Substitutions in a helical minibinder against UPF0339 protein ACIAD0721

A phenylalanine on a loop is the most distinctive residue of this site on the target, UPF0339 protein ACIAD0721. Side chains from helices 1 and 2 of a 68-residue minibinder gather around its ring, and the rest of the interface spreads over nearby strands and loops.

The target sequence is: MSGWYEISQAKDGQYRFVLKAGNGEIILTSELYKAKASAENGIASVQKNSSDDARYERLVAKNDKPYFNLKAANHQVIGTSQFYASEQSRDKGIESVKNNGTTATVKDLTG

The starting binder is: QSPLEEVLDEYVYYLQEWRRKLRIHENGEAEDEEELDREILEDEDIMEALQKLYYKMQREEEAAAAQQ

In silico complex, binder last:
Amino acid sequence: MSGWYEISQAKDGQYRFVLKAGNGEIILTSELYKAKASAENGIASVQKNSSDDARYERLVAKNDKPYFNLKAANHQVIGTSQFYASEQSRDKGIESVKNNGTTATVKDLTG
Amino acid sequence: QSPLEEVLDEYVYYLQEWRRKLRIHENGEAEDEEELDREILEDEDIMEALQKLYYKMQREEEAAAAQQ
Repeated sequence: MSGWYEISQAKDGQYRFVLKAGNGEIILTSELYKAKASAENGIASVQKNSSDDARYERLVAKNDKPYFNLKAANHQVIGTSQFYASEQSRDKGIESVKNNGTTATVKDLTG
Repeated sequence: QSPLEEVLDEYVYYLQEWRRKLRIHENGEAEDEEELDREILEDEDIMEALQKLYYKMQREEEAAAAQQ
């Protein structure tokens, strides 16, 4: 079952997206964007970059929880993962983004 | 706004704040030890909030799916 993006609007009117795996799990979360087109460009950037392992920045937060960023070629962070319990689960999360990120399916929840 | 959208708002707000604070630390923009210590403590509080909100979002999504 392939995943999908959901684009939605915060209370302040800004836009964001998440990437969900087929089971509905949120596997990547965007920042807030002032324009909807910017969030749509962010989705396109994840679609373009998600299959390239070189775009993943593997990190450990100060609370010792692993996480990752997905980056564009210019090193801009285009999405951030949850905090995982282990590097193993973080690496499975990266594989999930690789498997789901190229989906063309976008659910527009704005408006 | 639905309960799931409200939780997502909080999650993305805290995620954005956490990333902003990381950039401050990485760029060396904290100008004294007291400010750096405070930013470190706030980072840990934000990370705990992000984990709690993430699991809350997953529970709300599962509940919404179950009502279909």

All structures and outcomes here are computed, with no experiment behind them. Each variant is built on and compared with the reference, meaning the best design so far. Substitutions are always in the binder, and the residues they touch are the target's.

We begin with V12F in helix 1, where the valine rests against target R16 and L32. This variant is predicted to bind more strongly than the starting design. The ring keeps both partners and also reaches V18, T29 and S30, while binder R19 gains hydrogen bonds to the target backbone. Fuller contact with these strands probably helps, and V12F is carried forward.

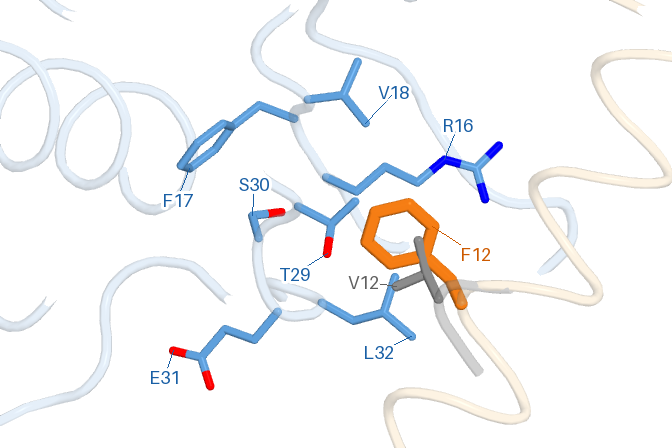
V12F with the old side chain in gray, the new one in orange, and target residues including R16, V18, T29 and L32 in blue. In every panel, a dashed line is a polar contact in that particular model; the discussion ignores those that don't recur across predictions.

Q58Y replaces a helix 2 glutamine that touches target E25 and hydrogen-bonds to the backbone of I26. Compared with the reference, this binder shows a large predicted loss of affinity. The complex cannot be modelled reliably, but a rigid ring may be unable to reproduce the amide's backbone bond.

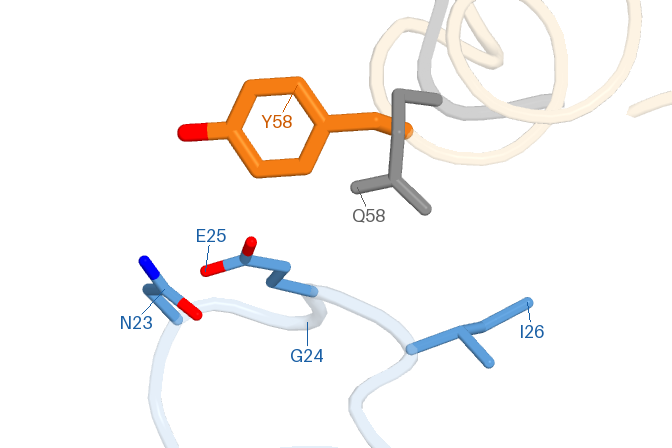
Q58Y beside target N23, G24, E25 and I26.

W18Y/E61Q changes both helices. Binder W18 lies against target Y67 and F83, while E61 forms a salt bridge with K20 and sits near the like-charged E6. The modelled complex is likely looser than with the reference. Its geometry is uncertain, and either the smaller ring or the removed charge could be responsible.

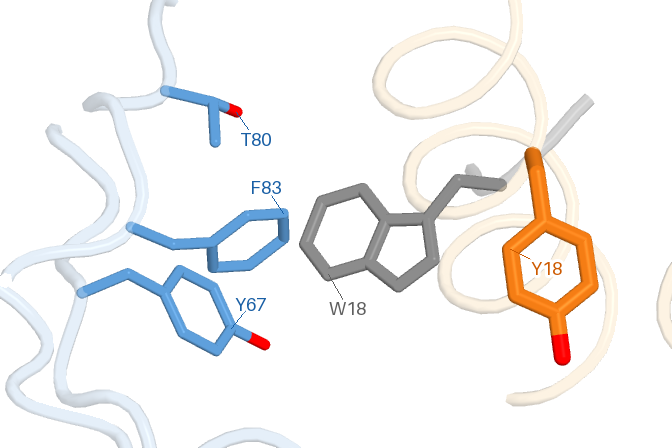
W18Y laid onto the earlier design's pose, with target Y67, T80 and F83.

F12Q/M47W alters the ring covering the target's R16 and L32 patch, and a helix 2 methionine touching A61, K62, N63 and F83. With these substitutions, the complex is predicted to form far less readily. No dependable placement emerges. Lost packing at position 12 and crowding at 47 are both plausible.

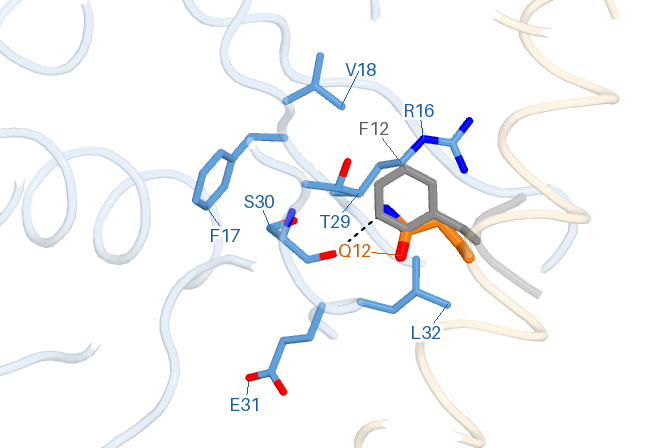
F12Q among target R16, V18, T29, S30 and L32.

D45E/E48Q involves two helix 2 acids, neither in steady contact with the target. This variant is expected to bind far more strongly than the reference. Both new side chains hydrogen-bond to target N63, and Q48 also lies against K65 and F83. Nearby, binder D37 gains a salt bridge to K62, and I40 and L41 settle onto the same loop. Glutamate's extra reach and glutamine's ability to donate a hydrogen bond may both suit the asparagine. The pair enters the reference together.

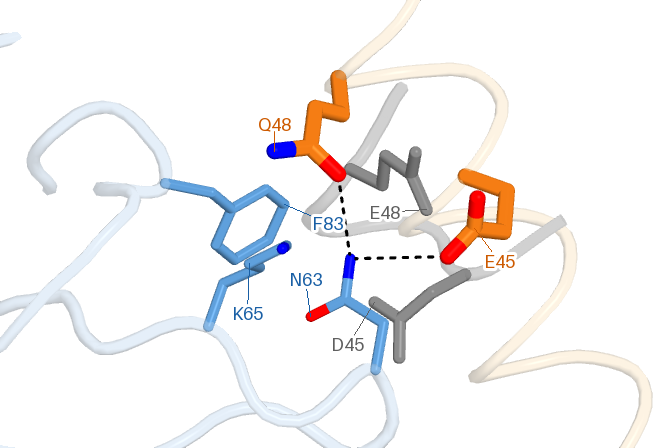
E48Q and D45E with target N63, K65 and F83, the old binder laid onto the new pose.

In E5Y/D9F/D37E/Q48R, binder E5 only grazes target R16, D9 and D37 form salt bridges with R16 and K62 respectively, and Q48 bonds to N63. Relative to the reference, computed affinity falls sharply. Y5 and F9 find contacts along the target strand around S8 and A10, but both salt bridges disappear, and R48 gives up N63 while placing a positive charge beside K65. The new packing apparently cannot make up for poorer charge pairing.

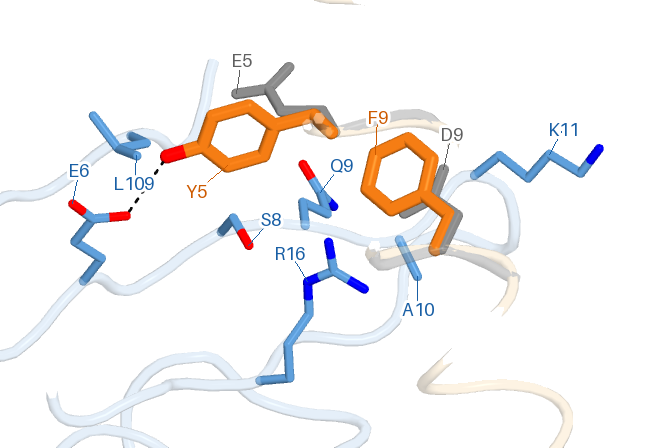
D9F and E5Y near target E6, S8, A10, R16 and L109.

E45S shortens the glutamate that hydrogen-bonds to target N63. The predicted complex is much looser than with the reference. Serine finds no lasting partner, and contacts around target K62 rearrange, with binder D37 and I40 letting go. This single substitution suggests that position 45 needs enough length to reach N63 and help seat the helix.

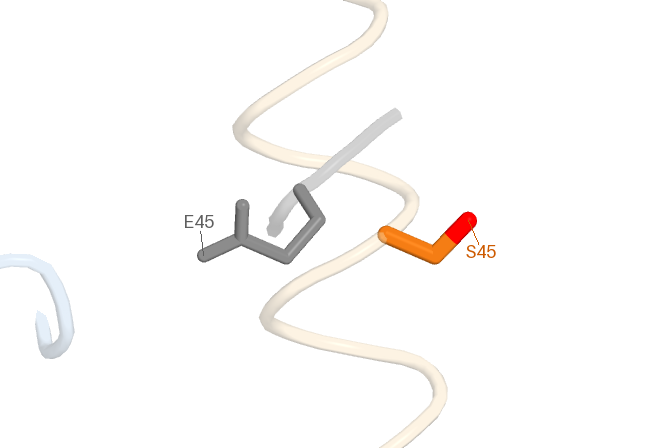
E45S with the old binder laid onto the new pose and no target residue close enough to draw.

Next is L8D/W18I/R19Q/I40H. Binder L8 touches target R16, W18 meets Y67, T80 and F83, R19 bonds to T80 and the S30 backbone, and I40 leans on K62. After these changes, the complex is expected to form far less readily. The binder has no trustworthy placement, so the loss cannot be traced to any one position.

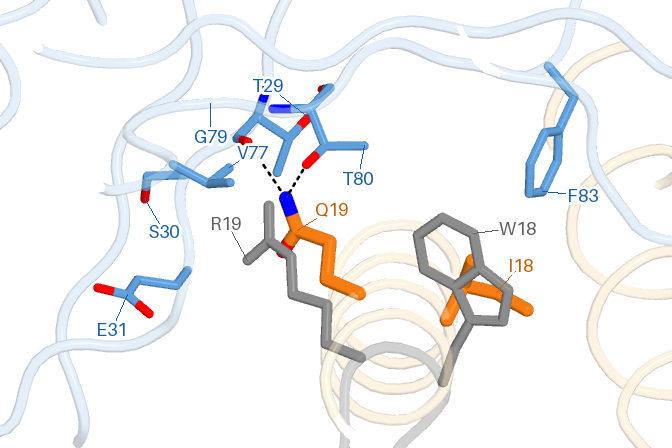
R19Q and W18I with target S30, E31, T80 and F83.

E5M/M47L/Q51F/Y55M changes a residue at the fringe of target R16, along with helix 2 residues touching F83, Q82 and E25, respectively. This variant is predicted to bind more strongly than the reference. M5 stays peripheral, L47 and M55 keep their partners, F51 covers I26 as well as Q82, and binder Q58 gains a hydrogen bond to K20. Hydrophobic cover for I26 is a reasonable explanation, though no substitution is isolated. All four are carried forward.

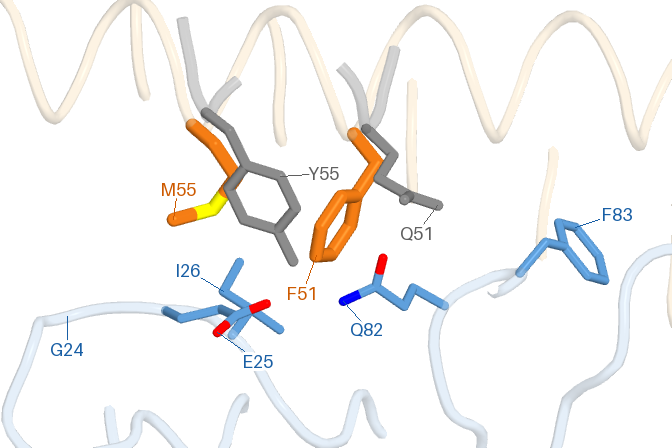
Y55M and Q51F beside target E25, I26, Q82 and F83.

R19A trims the helix 1 arginine that lies along target E31 and hydrogen-bonds to T80 and the S30 backbone. Against the reference, this binder shows a large loss of predicted affinity. Alanine makes no stable contact, the binder shifts, and its D9 and F12 lose some of their contacts too. By linking separate stretches of the target, the long arginine probably helps position helix 1.

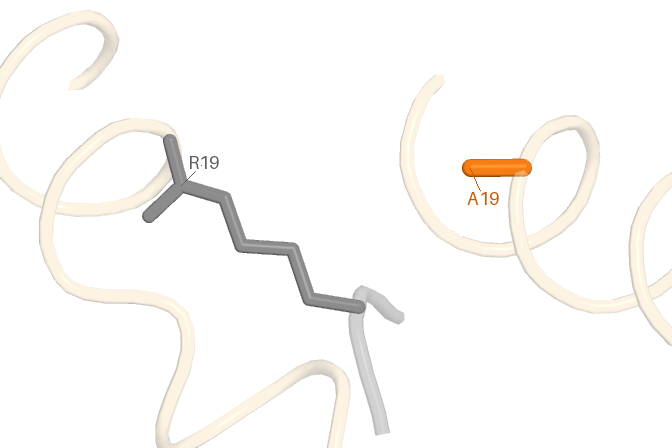
R19A with the old binder laid onto the new pose and no target residue within drawing range.

F12E/R19N/L22Y/I40E replaces the ring on the target strands, the arginine bonded to S30 and T80, a leucine skimming Y67 and the isoleucine on K62. The computed complex is likely far looser than with the reference. New contacts cannot be read with confidence. Losing R19 could be enough, and an acid facing target V18 and L32 may add to the cost.

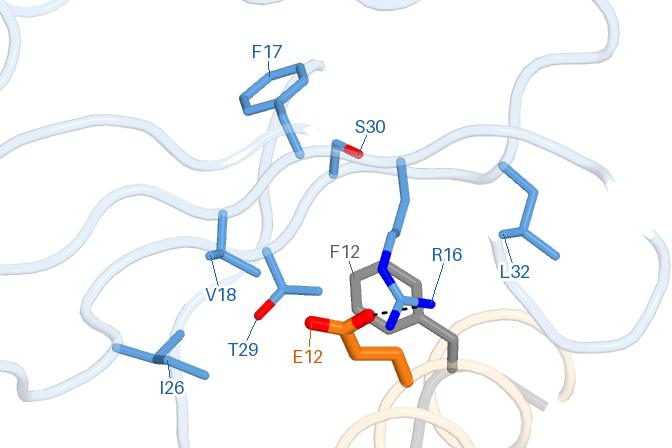
F12E with target R16, V18, I26, T29 and L32.

H25Y/F51L changes a helix 1 histidine that brushes target K62 and the phenylalanine on I26 and Q82. With this pair, the complex is predicted to form about as readily, so the reference stays. Y25 rests on K62, and L51 keeps the ring's partners, suggesting that position 51 need not be aromatic.

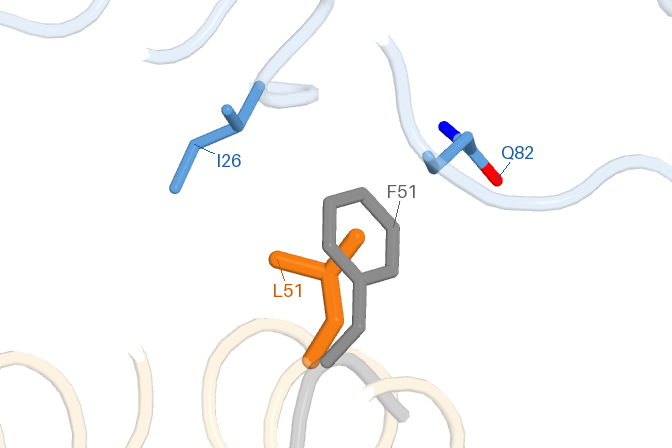
F51L against target I26 and Q82.

In Q1H/L41A/E44L/L47I, the binder's terminal Q1 lightly touches target K11 and R16, L41 meets K62 and N63, and L47 meets F83. E44 lies on A61, K62 and F83 and bonds to the backbone of K62 and N63. The variant is expected to bind on par with the reference and is not kept. A41 loses contact, H1 bonds to the Q9 backbone, L44 covers the loop without hydrogen bonds, and I47 stays on F83. These positions may be tolerant, or gains may offset losses.

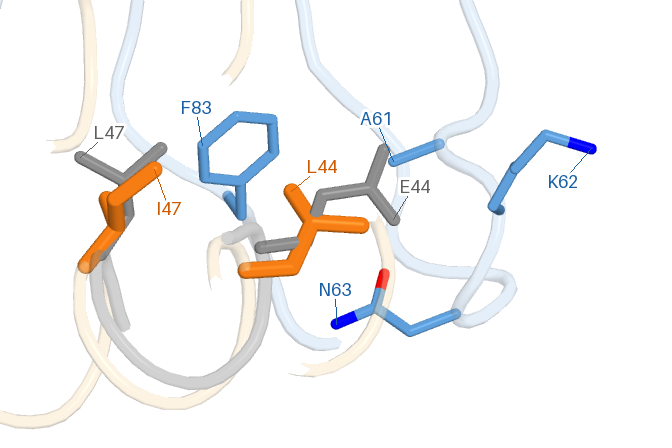
E44L and L47I with target A61, K62, N63 and F83.

R19V/E44R/F51I/M55I alters the binder's links to target S30 and T80, the K62 loop, I26 and Q82, and E25, in that order. Compared with the reference, modelled affinity drops steeply. No reliable arrangement is found. Removing R19 may suffice, and an arginine near target K62 and K65 could add repulsion.

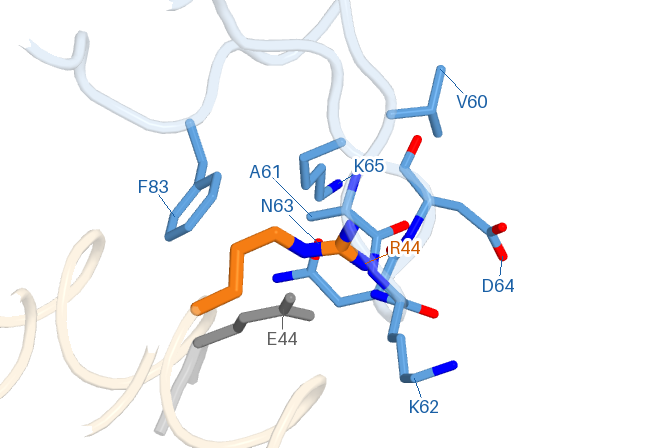
E44R laid onto the earlier design's pose, near target A61, K62, N63, K65 and F83.

L8Q/R19E/E44H/M55R changes the leucine on target R16, the arginine between S30 and T80, the glutamate on the K62 loop and the methionine on E25. The complex is predicted to be much looser than with the reference. Its structure is too uncertain to interpret, although reversing the charge at position 19, beside target E31, is a likely contributor.

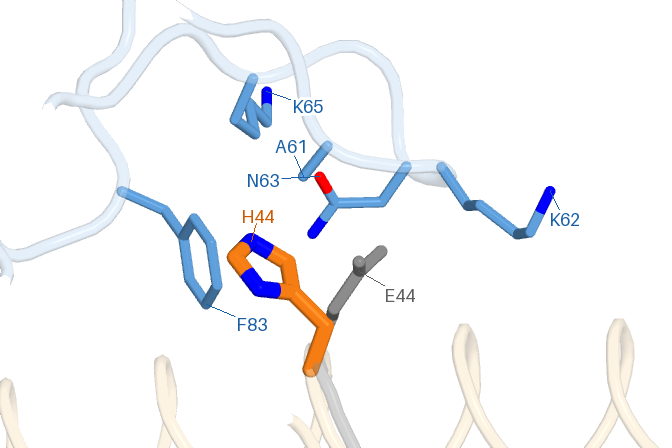
E44H laid onto the earlier design's pose, with target A61, K62, N63, K65 and F83.

I40Q swaps the helix 2 isoleucine that leans on target K62. Upon this substitution, the modelled complex forms about as readily, and the reference is unchanged. Glutamine rests on the same lysine, so this contact does not seem to require a hydrophobic residue.

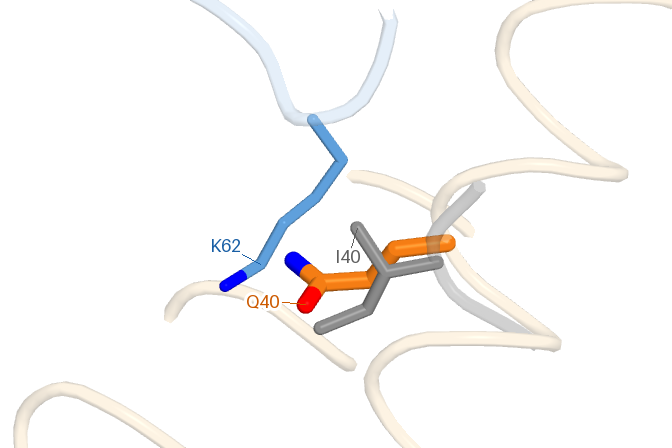
I40Q next to target K62.

F12T/F51L replaces the rings over the target's R16 and L32 patch and over I26 and Q82. Predicted binding is about level with the reference, which is retained. L51 holds both partners. T12 covers less surface but hydrogen-bonds to R16, and binder L15 regains T29, which may compensate. Binder R19 loses its S30 and E31 contacts and Q48 its bond to N63, and the contacts do not fully explain why this costs so little.

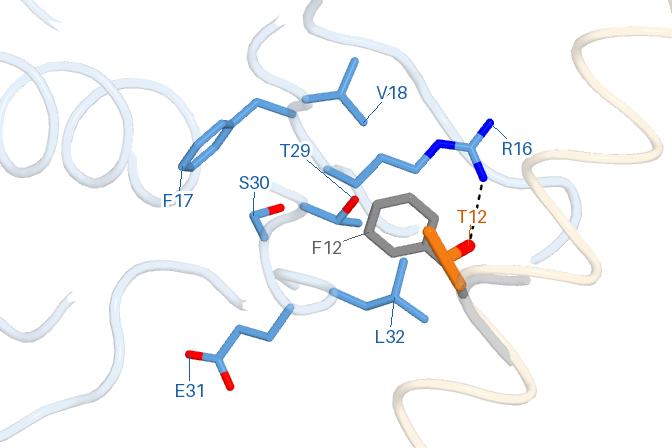
F12T with target R16, V18, T29, S30 and L32.

W18H/D37E/I40K/E45D changes the tryptophan on target Y67, T80 and F83, two residues on K62, and the glutamate bonded to N63. This binder shows lower predicted affinity than the reference. H18 touches only F83, E37 keeps the salt bridge, and K40 and D45 hardly reach their partners. Shorter side chains at 18 and 45, and a positive charge facing K62, could each contribute.

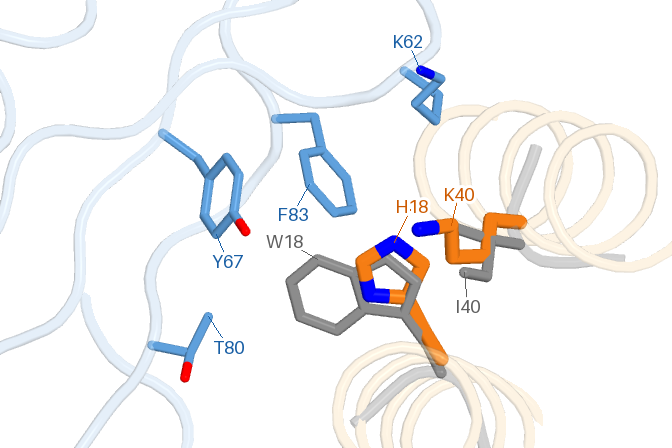
W18H and I40K with target K62, Y67, T80 and F83.

The best design overall is E5M/V12F/D45E/M47L/E48Q/Q51F/Y55M. It has a confidently modelled interface and is predicted to bind far more strongly than the starting binder.

Its sequence is: QSPLMEVLDEYFYYLQEWRRKLRIHENGEAEDEEELDREILEDEEILQALFKLYMKMQREEEAAAAQQ

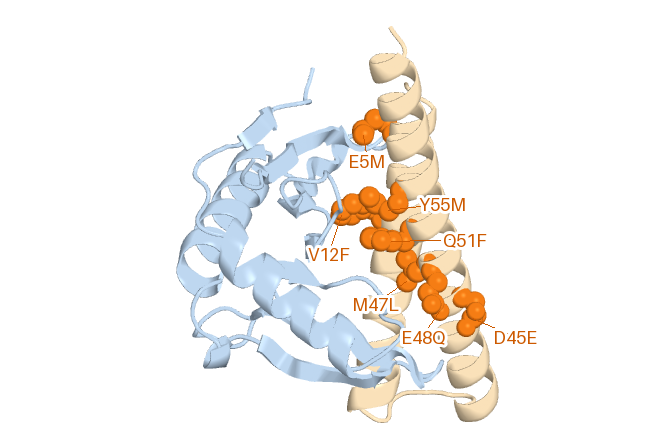
The whole final complex, with the target in pale blue, the binder in pale orange and side chains that differ from the start as orange spheres.

On helix 1, the predictions favor arginine at 19, reaching target S30 and T80, and every variant that replaces it fares far worse. Position 12 does well with phenylalanine spread over the strands, though threonine bonded to R16 is comparable alongside F51L. Aspartate at 9 opposite target R16 and tryptophan at 18 against Y67 and F83 also look worth keeping, on evidence from combined substitutions only.

On helix 2, they favor glutamate at 45 and glutamine at 48 around target N63, an acid at 37 facing K62, an aliphatic residue at 47 on F83, phenylalanine or leucine at 51 over I26, and glutamine at 58 for hydrogen bonds to K20 and the nearby backbone. Binder positions 25, 40, 41 and 44 allow some variation. The clearest things to avoid are a short side chain at 19 or 45 and tyrosine at 58. More tentatively, the predictions argue against positive charge at 40, 44 or 48, where the binder faces target K62 and K65.